The starting design was a 63-residue minibinder of two helices, modelled against a bacterial replication protein. Its second helix lay along the target and made most of the contacts, while the beginning of the first helix rested against a target loop.

Target sequence: MENNKRVDTRSKTWNILVYPESALTNWKQKLVEEGIFFVCSPLHDKDHLETGELVKPHWHVLLCFTSNKTYQQALEVSQMINGTIPERAKSTGGSIRYMIHIDSPDKYQYKKSDIEVYGNIDIEQYFRISSTDRYELVREMITFI

Starting design: SEKERREEIIEELEKIKEELEKQLEIAEDANINGDERIEAIIDFLYFLIFIVKMDIIIAKKQD

In silico complex, binder last:
Amino acid sequence: MENNKRVDTRSKTWNILVYPESALTNWKQKLVEEGIFFVCSPLHDKDHLETGELVKPHWHVLLCFTSNKTYQQALEVSQMINGTIPERAKSTGGSIRYMIHIDSPDKYQYKKSDIEVYGNIDIEQYFRISSTDRYELVREMITFI
Amino acid sequence: SEKERREEIIEELEKIKEELEKQLEIAEDANINGDERIEAIIDFLYFLIFIVKMDIIIAKKQD
Repeated sequence: MENNKRVDTRSKTWNILVYPESALTNWKQKLVEEGIFFVCSPLHDKDHLETGELVKPHWHVLLCFTSNKTYQQALEVSQMINGTIPERAKSTGGSIRYMIHIDSPDKYQYKKSDIEVYGNIDIEQYFRISSTDRYELVREMITFI
Repeated sequence: SEKERREEIIEELEKIKEELEKQLEIAEDANINGDERIEAIIDFLYFLIFIVKMDIIIAKKQD
């Protein structure tokens, strides 16, 4: 079915989740051996739903390819390590900032220093802007649109 | 029940996602000249949609 082309399925960066309960043993090393660069969050083992329920431990992983990949290509990489269905990263900075919940003050705050980087990826640039500045942009957007 | 509360939260998040997607479409339609401010709004909408999508996926994985 040809849609309105609302989704460009190719990207260099893809978000997945990796759960310790199902992940391939040594999955980080597996990605390294396959030559895949990625950024990995701290283990999210202190998250709670709004219900108060403890969230199952997981990692947020941003796959960082050297060339644009299709959804199917990103899916193959995620499946290799028993990760979840990949989501194209339309905001690389947003994906990385979410790894520690810096823009989600009602959630547990993880440490930036616990983010792991595998490859030549500069994440420091994404932490220069404050959470307040991002929320102010959203407020202006609501009034603009 | 806990499951019912979780399903209610998921339903609310889906509605928020739909509204954000509508706002994204409006912003993309308005961006005929590549205005930097509109581009920044579009980028932040993608970020918000990602957050909401992650919250939905994570909530559904609580089985």

On the second helix, the binder's Ile41, Phe44 and Leu45 covered a patch around the target's Val138 and Met141, and its Phe50, Ile51 and Met54 gathered around the target's Tyr98. Further along, the binder's Lys53 and Asp55 formed salt bridges with the target's Glu87 and Lys107.

All structures and effects described here came from computation, and none was measured by experiment. Each mutant was made from, and compared with, the best design so far, called the template. Edited residues always belong to the binder.

The first mutant changed Gln62 to Asn. Near the end of the second helix, the glutamine had hydrogen-bonded to the target's Glu53 and to the backbone of Leu54 and Lys56, while lying against Val55. When this edit was introduced, the complex was predicted to be weaker, and the template stayed. Asparagine kept the backbone bonds and the Val55 contact and touched Leu49, but no longer bonded to Glu53. Being one carbon shorter, it may have fitted its amide to the loop less comfortably.

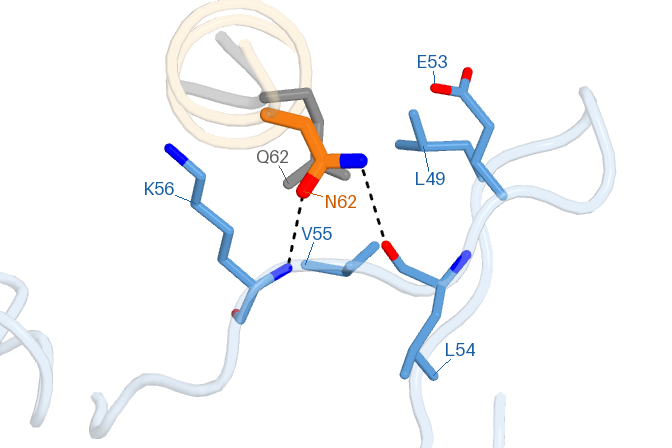
Gln62 to Asn beside the target's Glu53, Leu54, Val55 and Lys56, with the old side chain gray, the new one orange and target residues blue. The close-ups each come from a single predicted structure, whose polar contacts are dashed; some don't hold up in repeat predictions, and the text doesn't count them.

The next edit was Asp55 to Glu, in the second helix, where the aspartate had paired with the target's Lys107 and hydrogen-bonded to Tyr98. The complex was expected to form far less readily, and the edit was dropped. No reliable placement emerged for the mutant. Since the charge was unchanged, the likely difficulty was the added length: even a conservative edit can carry a carboxylate past its partners.

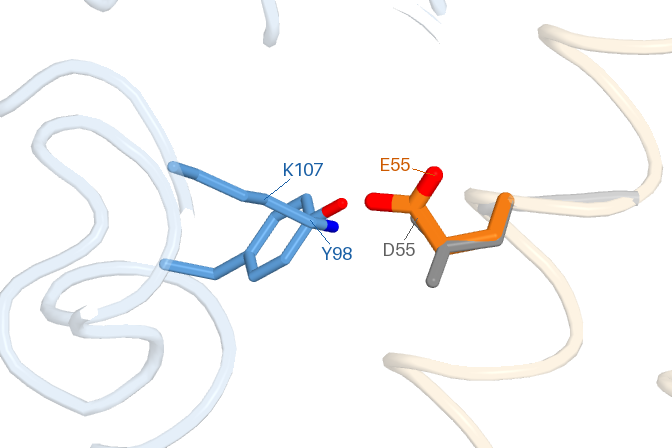
Asp55 to Glu, laid onto the template's pose, with the target's Tyr98 and Lys107.

In the first helix, Glu2 to Ile was combined with Ile9 to Leu. Glu2 had lain against the target's Glu53, a like charge, and Ile9 had only grazed Glu50 and Thr51. This mutant was predicted to bind more strongly and became the template. Ile2 kept the contact with Glu53 without the charge, and Leu9 settled against Glu50 and Thr51, although the binder's Arg6 lost touch with Leu49. Relief of repulsion and closer packing were both plausible causes, and their shares could not be separated.

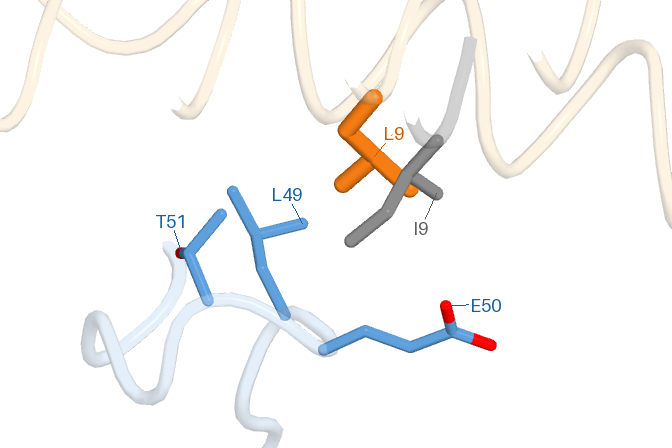
Ile9 to Leu beside the target's Leu49, Glu50 and Thr51.

Another mutant paired Ala59 to Val with Gln62 to Arg, both late in the second helix. Ala59 had touched the target's Leu49, and Gln62 still held the backbone of Leu54 and Lys56. With these edits, the modelled complex was much weaker, and neither was kept. The mutant could not be positioned with confidence. Both side chains had grown and may have crowded the target loop, but either could have been responsible.

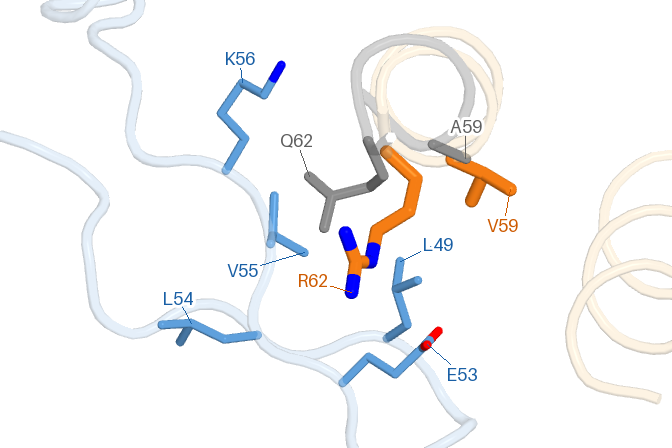
Ala59 to Val and Gln62 to Arg near the target's Leu49, Leu54, Val55 and Lys56.

Leu9 to Asn was then tried with Asp63 to Trp. Leu9 had rested on the target's Glu50 and Thr51, whereas Asp63, the binder's terminal residue, now scarcely reached Lys56. Complex formation was predicted to be much less favorable, so the template stood. Asn9 only brushed the loop, and the large tryptophan gained no real hold on Lys56. Lost packing at position 9 was a reasonable explanation, though the terminal edit, which removed a negative charge, may also have mattered.

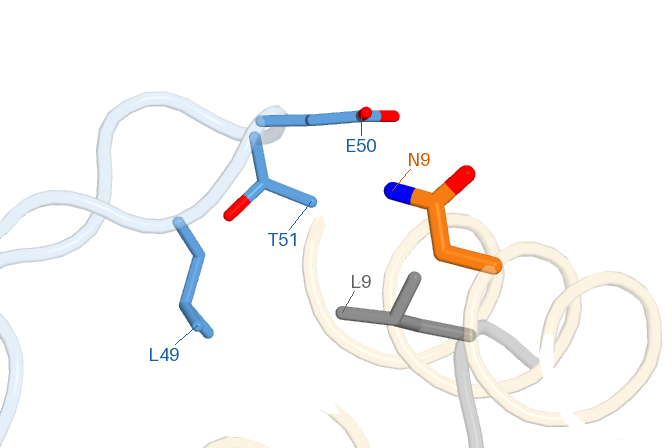
Leu9 to Asn with the target's Leu49, Glu50 and Thr51.

The edit Phe50 to Ile fell in the middle of the second helix, where the ring had nestled among the target's Asn15, Ser95 and Tyr98. The edited binder was expected to bind far less strongly and was set aside. It had no dependable pose. Isoleucine is also hydrophobic, but it is shorter and branches close to the backbone, so it probably could not fill the space occupied by a flat aromatic ring.

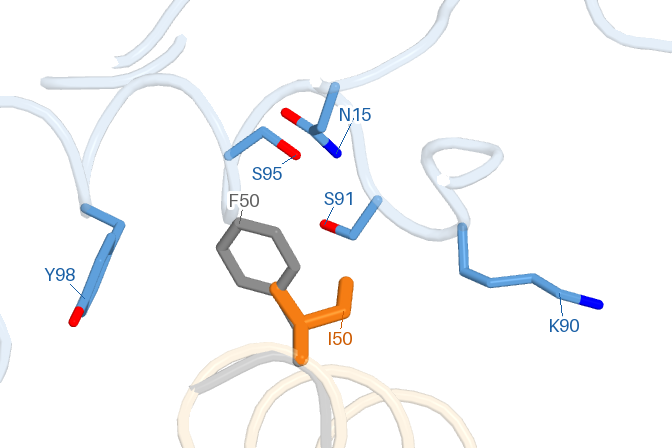
Phe50 to Ile, laid onto the template's pose, among the target's Asn15, Ser95 and Tyr98.

Asp55 to Glu appeared again, now with Ile58 to Leu. In this template, Asp55 formed its salt bridge with the target's Lys107, and Ile58, a helical turn further on, lay against Val55 and His58. When both edits were introduced, the predicted complex was far weaker, and the pair was discarded. Again the placement was uncertain. Glu55 alone had already produced such a result, so this mutant said little about leucine at position 58.

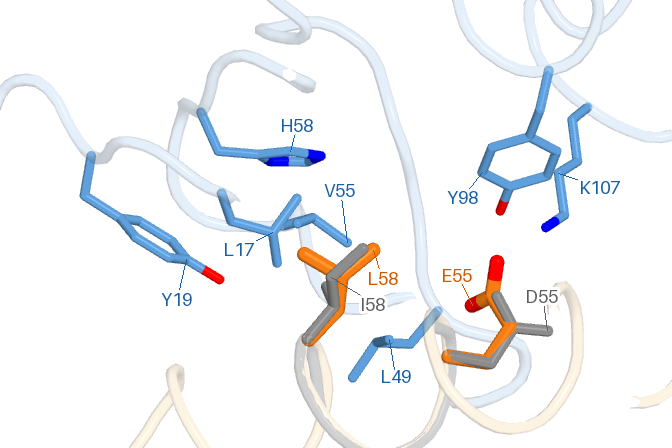
Asp55 to Glu and Ile58 to Leu, laid onto the template's pose, near the target's Val55, His58, Tyr98 and Lys107.

At the binder's terminus, the edit Asp63 to Lys reversed the charge of a residue that made only glancing contact with the target's Lys56. The complex was computed to form less readily, and the aspartate was retained. Lys63 found no lasting partner. The contacts explained little, although a negative charge near Lys56 may have offered some attraction at a distance.

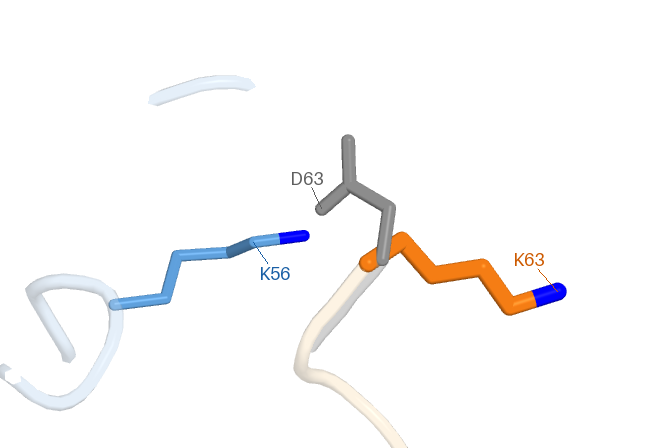
Asp63 to Lys near the target's Lys56.

The following mutant carried Gln62 to His, replacing the amide that bonded to the backbone of the target's Leu54 and Lys56 and lay beside Val55. It was predicted to bind less strongly, leaving the template unchanged. Histidine rested against Glu53 and hydrogen-bonded to it, but gave up the backbone bonds. Contacts gained elsewhere, such as the binder's Met54 with the target's Leu17, did not compensate. Together with the asparagine mutant, this suggested that both the amide and the reach of glutamine suited the loop.

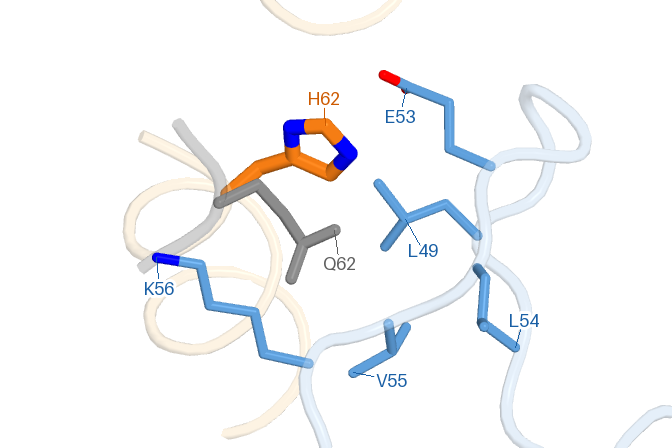
Gln62 to His with the target's Glu53, Leu54, Val55 and Lys56.

Neighboring residues were edited next, Met54 to Val and Asp55 to His. The methionine had reached the target's His60 and Tyr98, and the aspartate had paired with Lys107. With these edits in place, the complex was modelled as far weaker, and they were not carried forward. The binder took up a different pose, with Val54 against Pro105 and Val138 and His55 just skimming Met141. Losing a long hydrophobic side chain and a salt bridge together probably undermined the original placement, though neither loss was isolated.

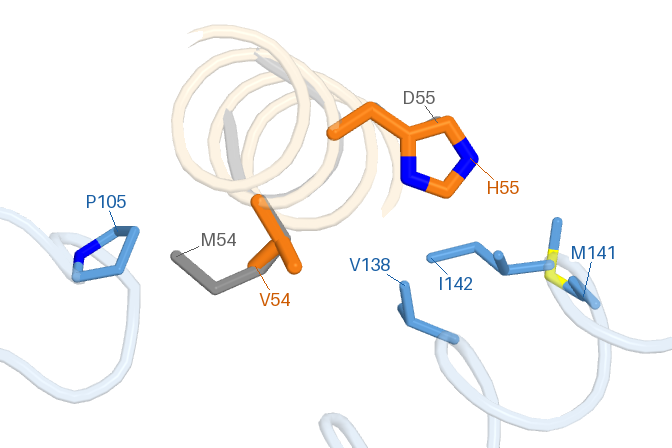
Met54 to Val and Asp55 to His, with the old binder laid onto the new pose, near the target's Pro105, Val138 and Met141.

The edit Phe47 to Ser removed a ring from the second helix that had lain against the target's Gly94, Asp103 and Arg134. The complex was expected to form more readily, and this mutant became the template. Serine hydrogen-bonded to Ser91 and Arg134. Elsewhere, the binder's Ala27 met the target's Met141 and its Arg37 formed a salt bridge with Glu140, although its Glu12 came close to the like-charged Glu50. A small hydroxyl apparently suited this largely polar site better than a bulky ring, and may have let the binder settle differently.

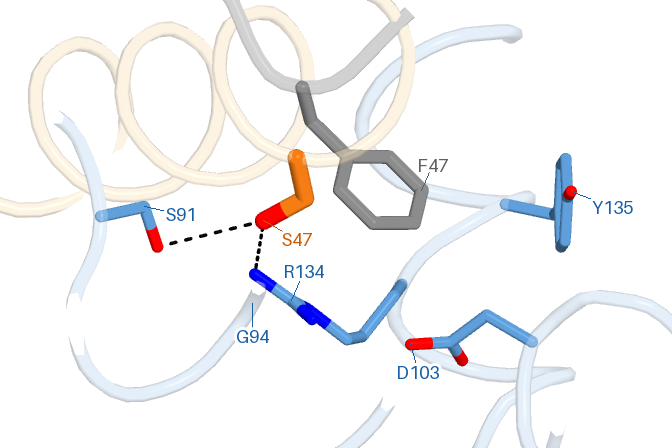
Phe47 to Ser among the target's Ser91, Gly94, Asp103 and Arg134.

Ile26 to Tyr altered a first-helix residue that touched the target's Met141 and Ile145. The mutant was predicted to bind about as strongly, so the template was kept. Tyrosine held on to Ile145 but not Met141. This edge of the hydrophobic patch seemed to accept a larger side chain without rewarding it.

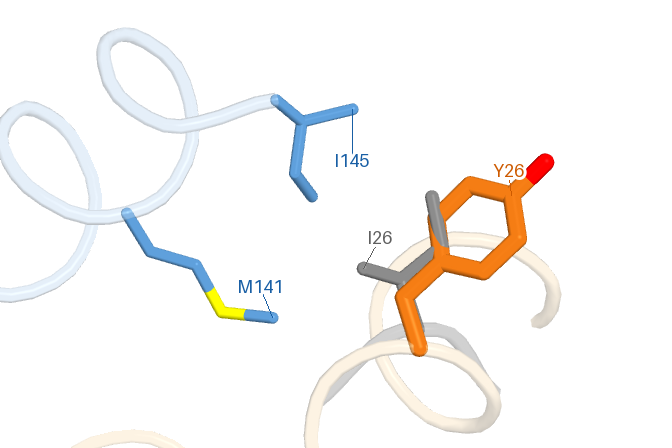
Ile26 to Tyr beside the target's Met141 and Ile145.

Back on the second helix came Asp43 to Thr. The aspartate had hydrogen-bonded to the target's Ser91 and formed a salt bridge with Arg134. When threonine was introduced, the computed complex was much weaker, and the edit was rejected. Thr43 hardly reached Arg134, and the binder's Ser47 also lost its bond to Ser91. Asp43 and Ser47 thus appeared to form one polar network, which a neutral, branched residue at position 43 could not sustain.

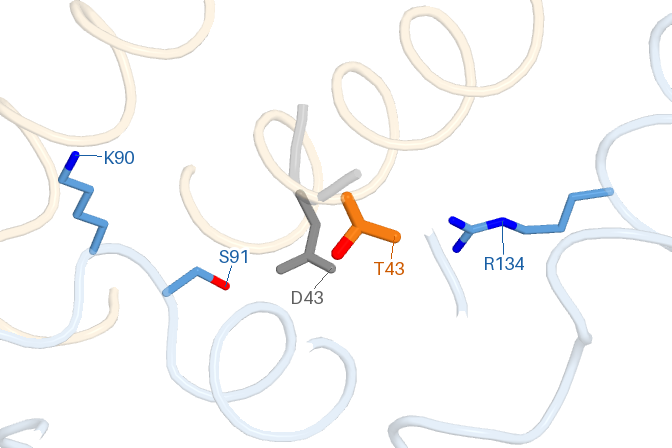
Asp43 to Thr with the target's Lys90, Ser91 and Arg134.

Ile58 to Leu was then made on its own, at the position facing the target's Val55 and His58. The complex was predicted to form more readily, and the mutant became the template. Leucine kept the same partners, and the binder's Lys61 now lay against the target's Lys56. Moving the branch away from the backbone may have improved the fit, and leucine also tends to favor a helix. Its earlier pairing with Glu55 had revealed none of this benefit.

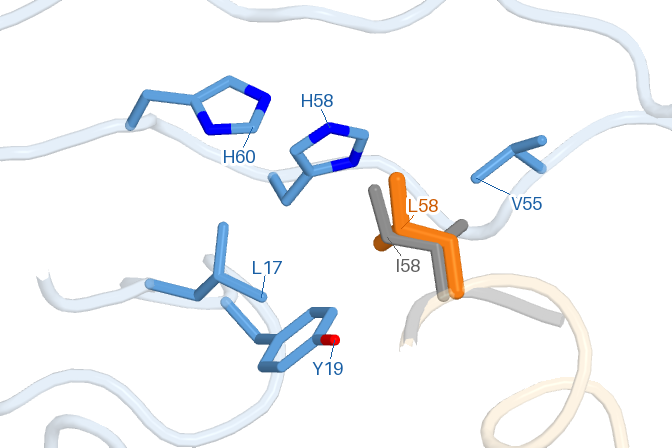
Ile58 to Leu near the target's Leu17, Tyr19, Val55 and His58.

A further mutant joined Ile57 to Phe with Ala59 to Pro. Ile57 had made only faint contact with the target's Leu17 and Glu87, while Ala59 sat against Leu49. The edited binder was expected to bind far less strongly, and both edits were dropped. The pose shifted: Phe57 met Leu17, and Pro59 met Tyr19 and Lys56, with a backbone hydrogen bond to the latter. Meanwhile the binder's Ile2 and Arg6 lost Glu53, and Leu9 lost Glu50. Proline lacks the backbone hydrogen that a helix needs and was the likelier cause, but the bulkier Phe57 could not be excluded.

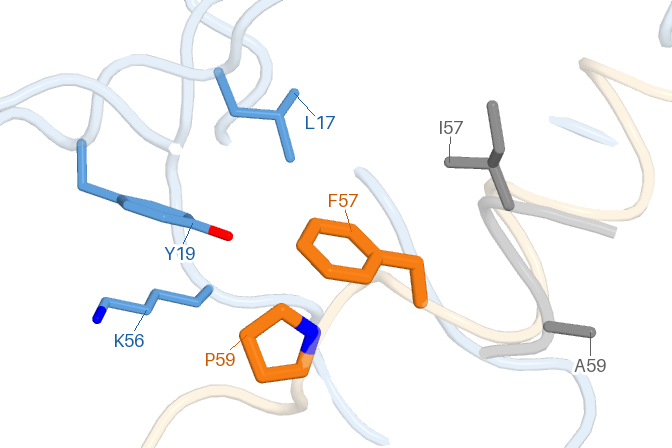
Ile57 to Phe and Ala59 to Pro, with the old binder laid onto the new pose, near the target's Leu17, Tyr19 and Lys56.

The edit Leu48 to Arg placed a charge where the second helix had leaned on the target's Tyr135. The predicted complex was about as tight as before, and the template remained. Arginine hydrogen-bonded to Tyr135 and the backbone of Asp103, while the binder's Phe44 lost contact with Asp103. The binder's Ala40 and Ile41 also gained contacts with the target's Met141 and Ile145, respectively. The gains seemingly just balanced the lost packing.

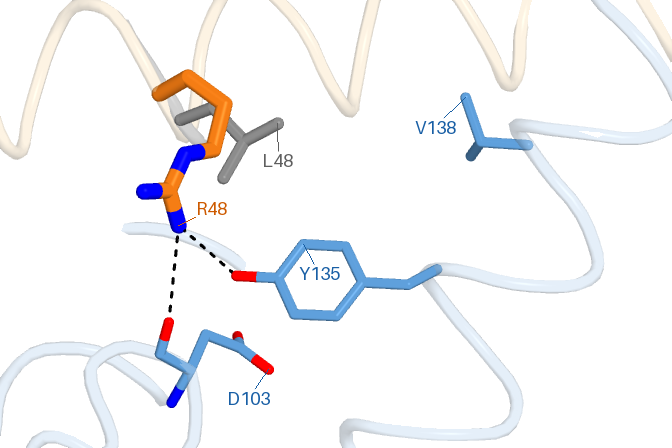
Leu48 to Arg with the target's Asp103, Tyr135 and Val138.

Ala27 to Gly removed a first-helix methyl group that touched the target's Met141. The complex was computed to form much less readily, and alanine was retained. Glycine made no persistent contact, and the first helix rearranged its hold: Ile16 and Leu20 met the target's Met141, Arg6 exchanged Glu53 for Glu50, and Ile2 and Leu9 lost their contacts with those glutamates. So large an effect suggested that glycine's flexibility had unsettled the helix, beyond the loss of the methyl contact.

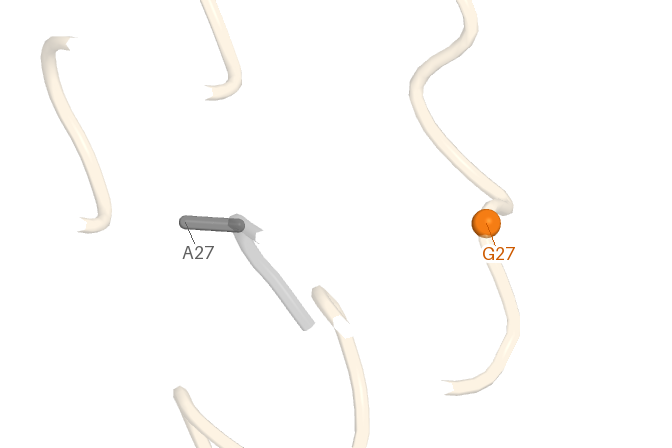
Ala27 to Gly, with the old binder laid onto the new pose and no target residue close enough to be drawn.

The best design overall carried Glu2 to Ile, Ile9 to Leu, Phe47 to Ser and Ile58 to Leu. It was predicted to bind far more strongly than the starting design, with a confidently modelled interface.

Final design: SIKERREELIEELEKIKEELEKQLEIAEDANINGDERIEAIIDFLYSLIFIVKMDIILAKKQD

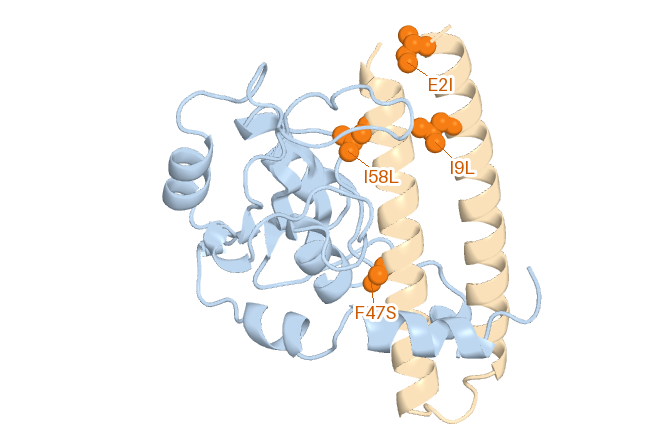
The final complex, with the target pale blue, the binder pale orange and the side chains that differ from the start shown as orange spheres.

For this target, the predictions favored a second helix that matched each part of the surface in both chemistry and size. They favored an aromatic Phe50 by the target's Tyr98, a short acidic Asp55 facing Lys107, and Asp43 with a small polar Ser47 facing Ser91 and Arg134. Toward the end of that helix, they preferred leucine at 58 against the target's Val55 and His58, glutamine at 62 for the loop backbone, and aspartate over lysine at 63. Met54 and Ala59 also sat in the interface, but were edited only alongside other residues.

On the first helix, the predictions favored Ala27 against the target's Met141, and the hydrophobic pair Ile2 and Leu9 against the acidic loop bearing Glu50 and Glu53. Positions 26 and 48 tolerated the alternatives tried. The changes to avoid, by the same predictions, were lengthening Asp55, neutralizing Asp43, losing the ring at 50 or restoring it at 47, replacing Gln62, and putting glycine at 27 or, less certainly, proline at 59.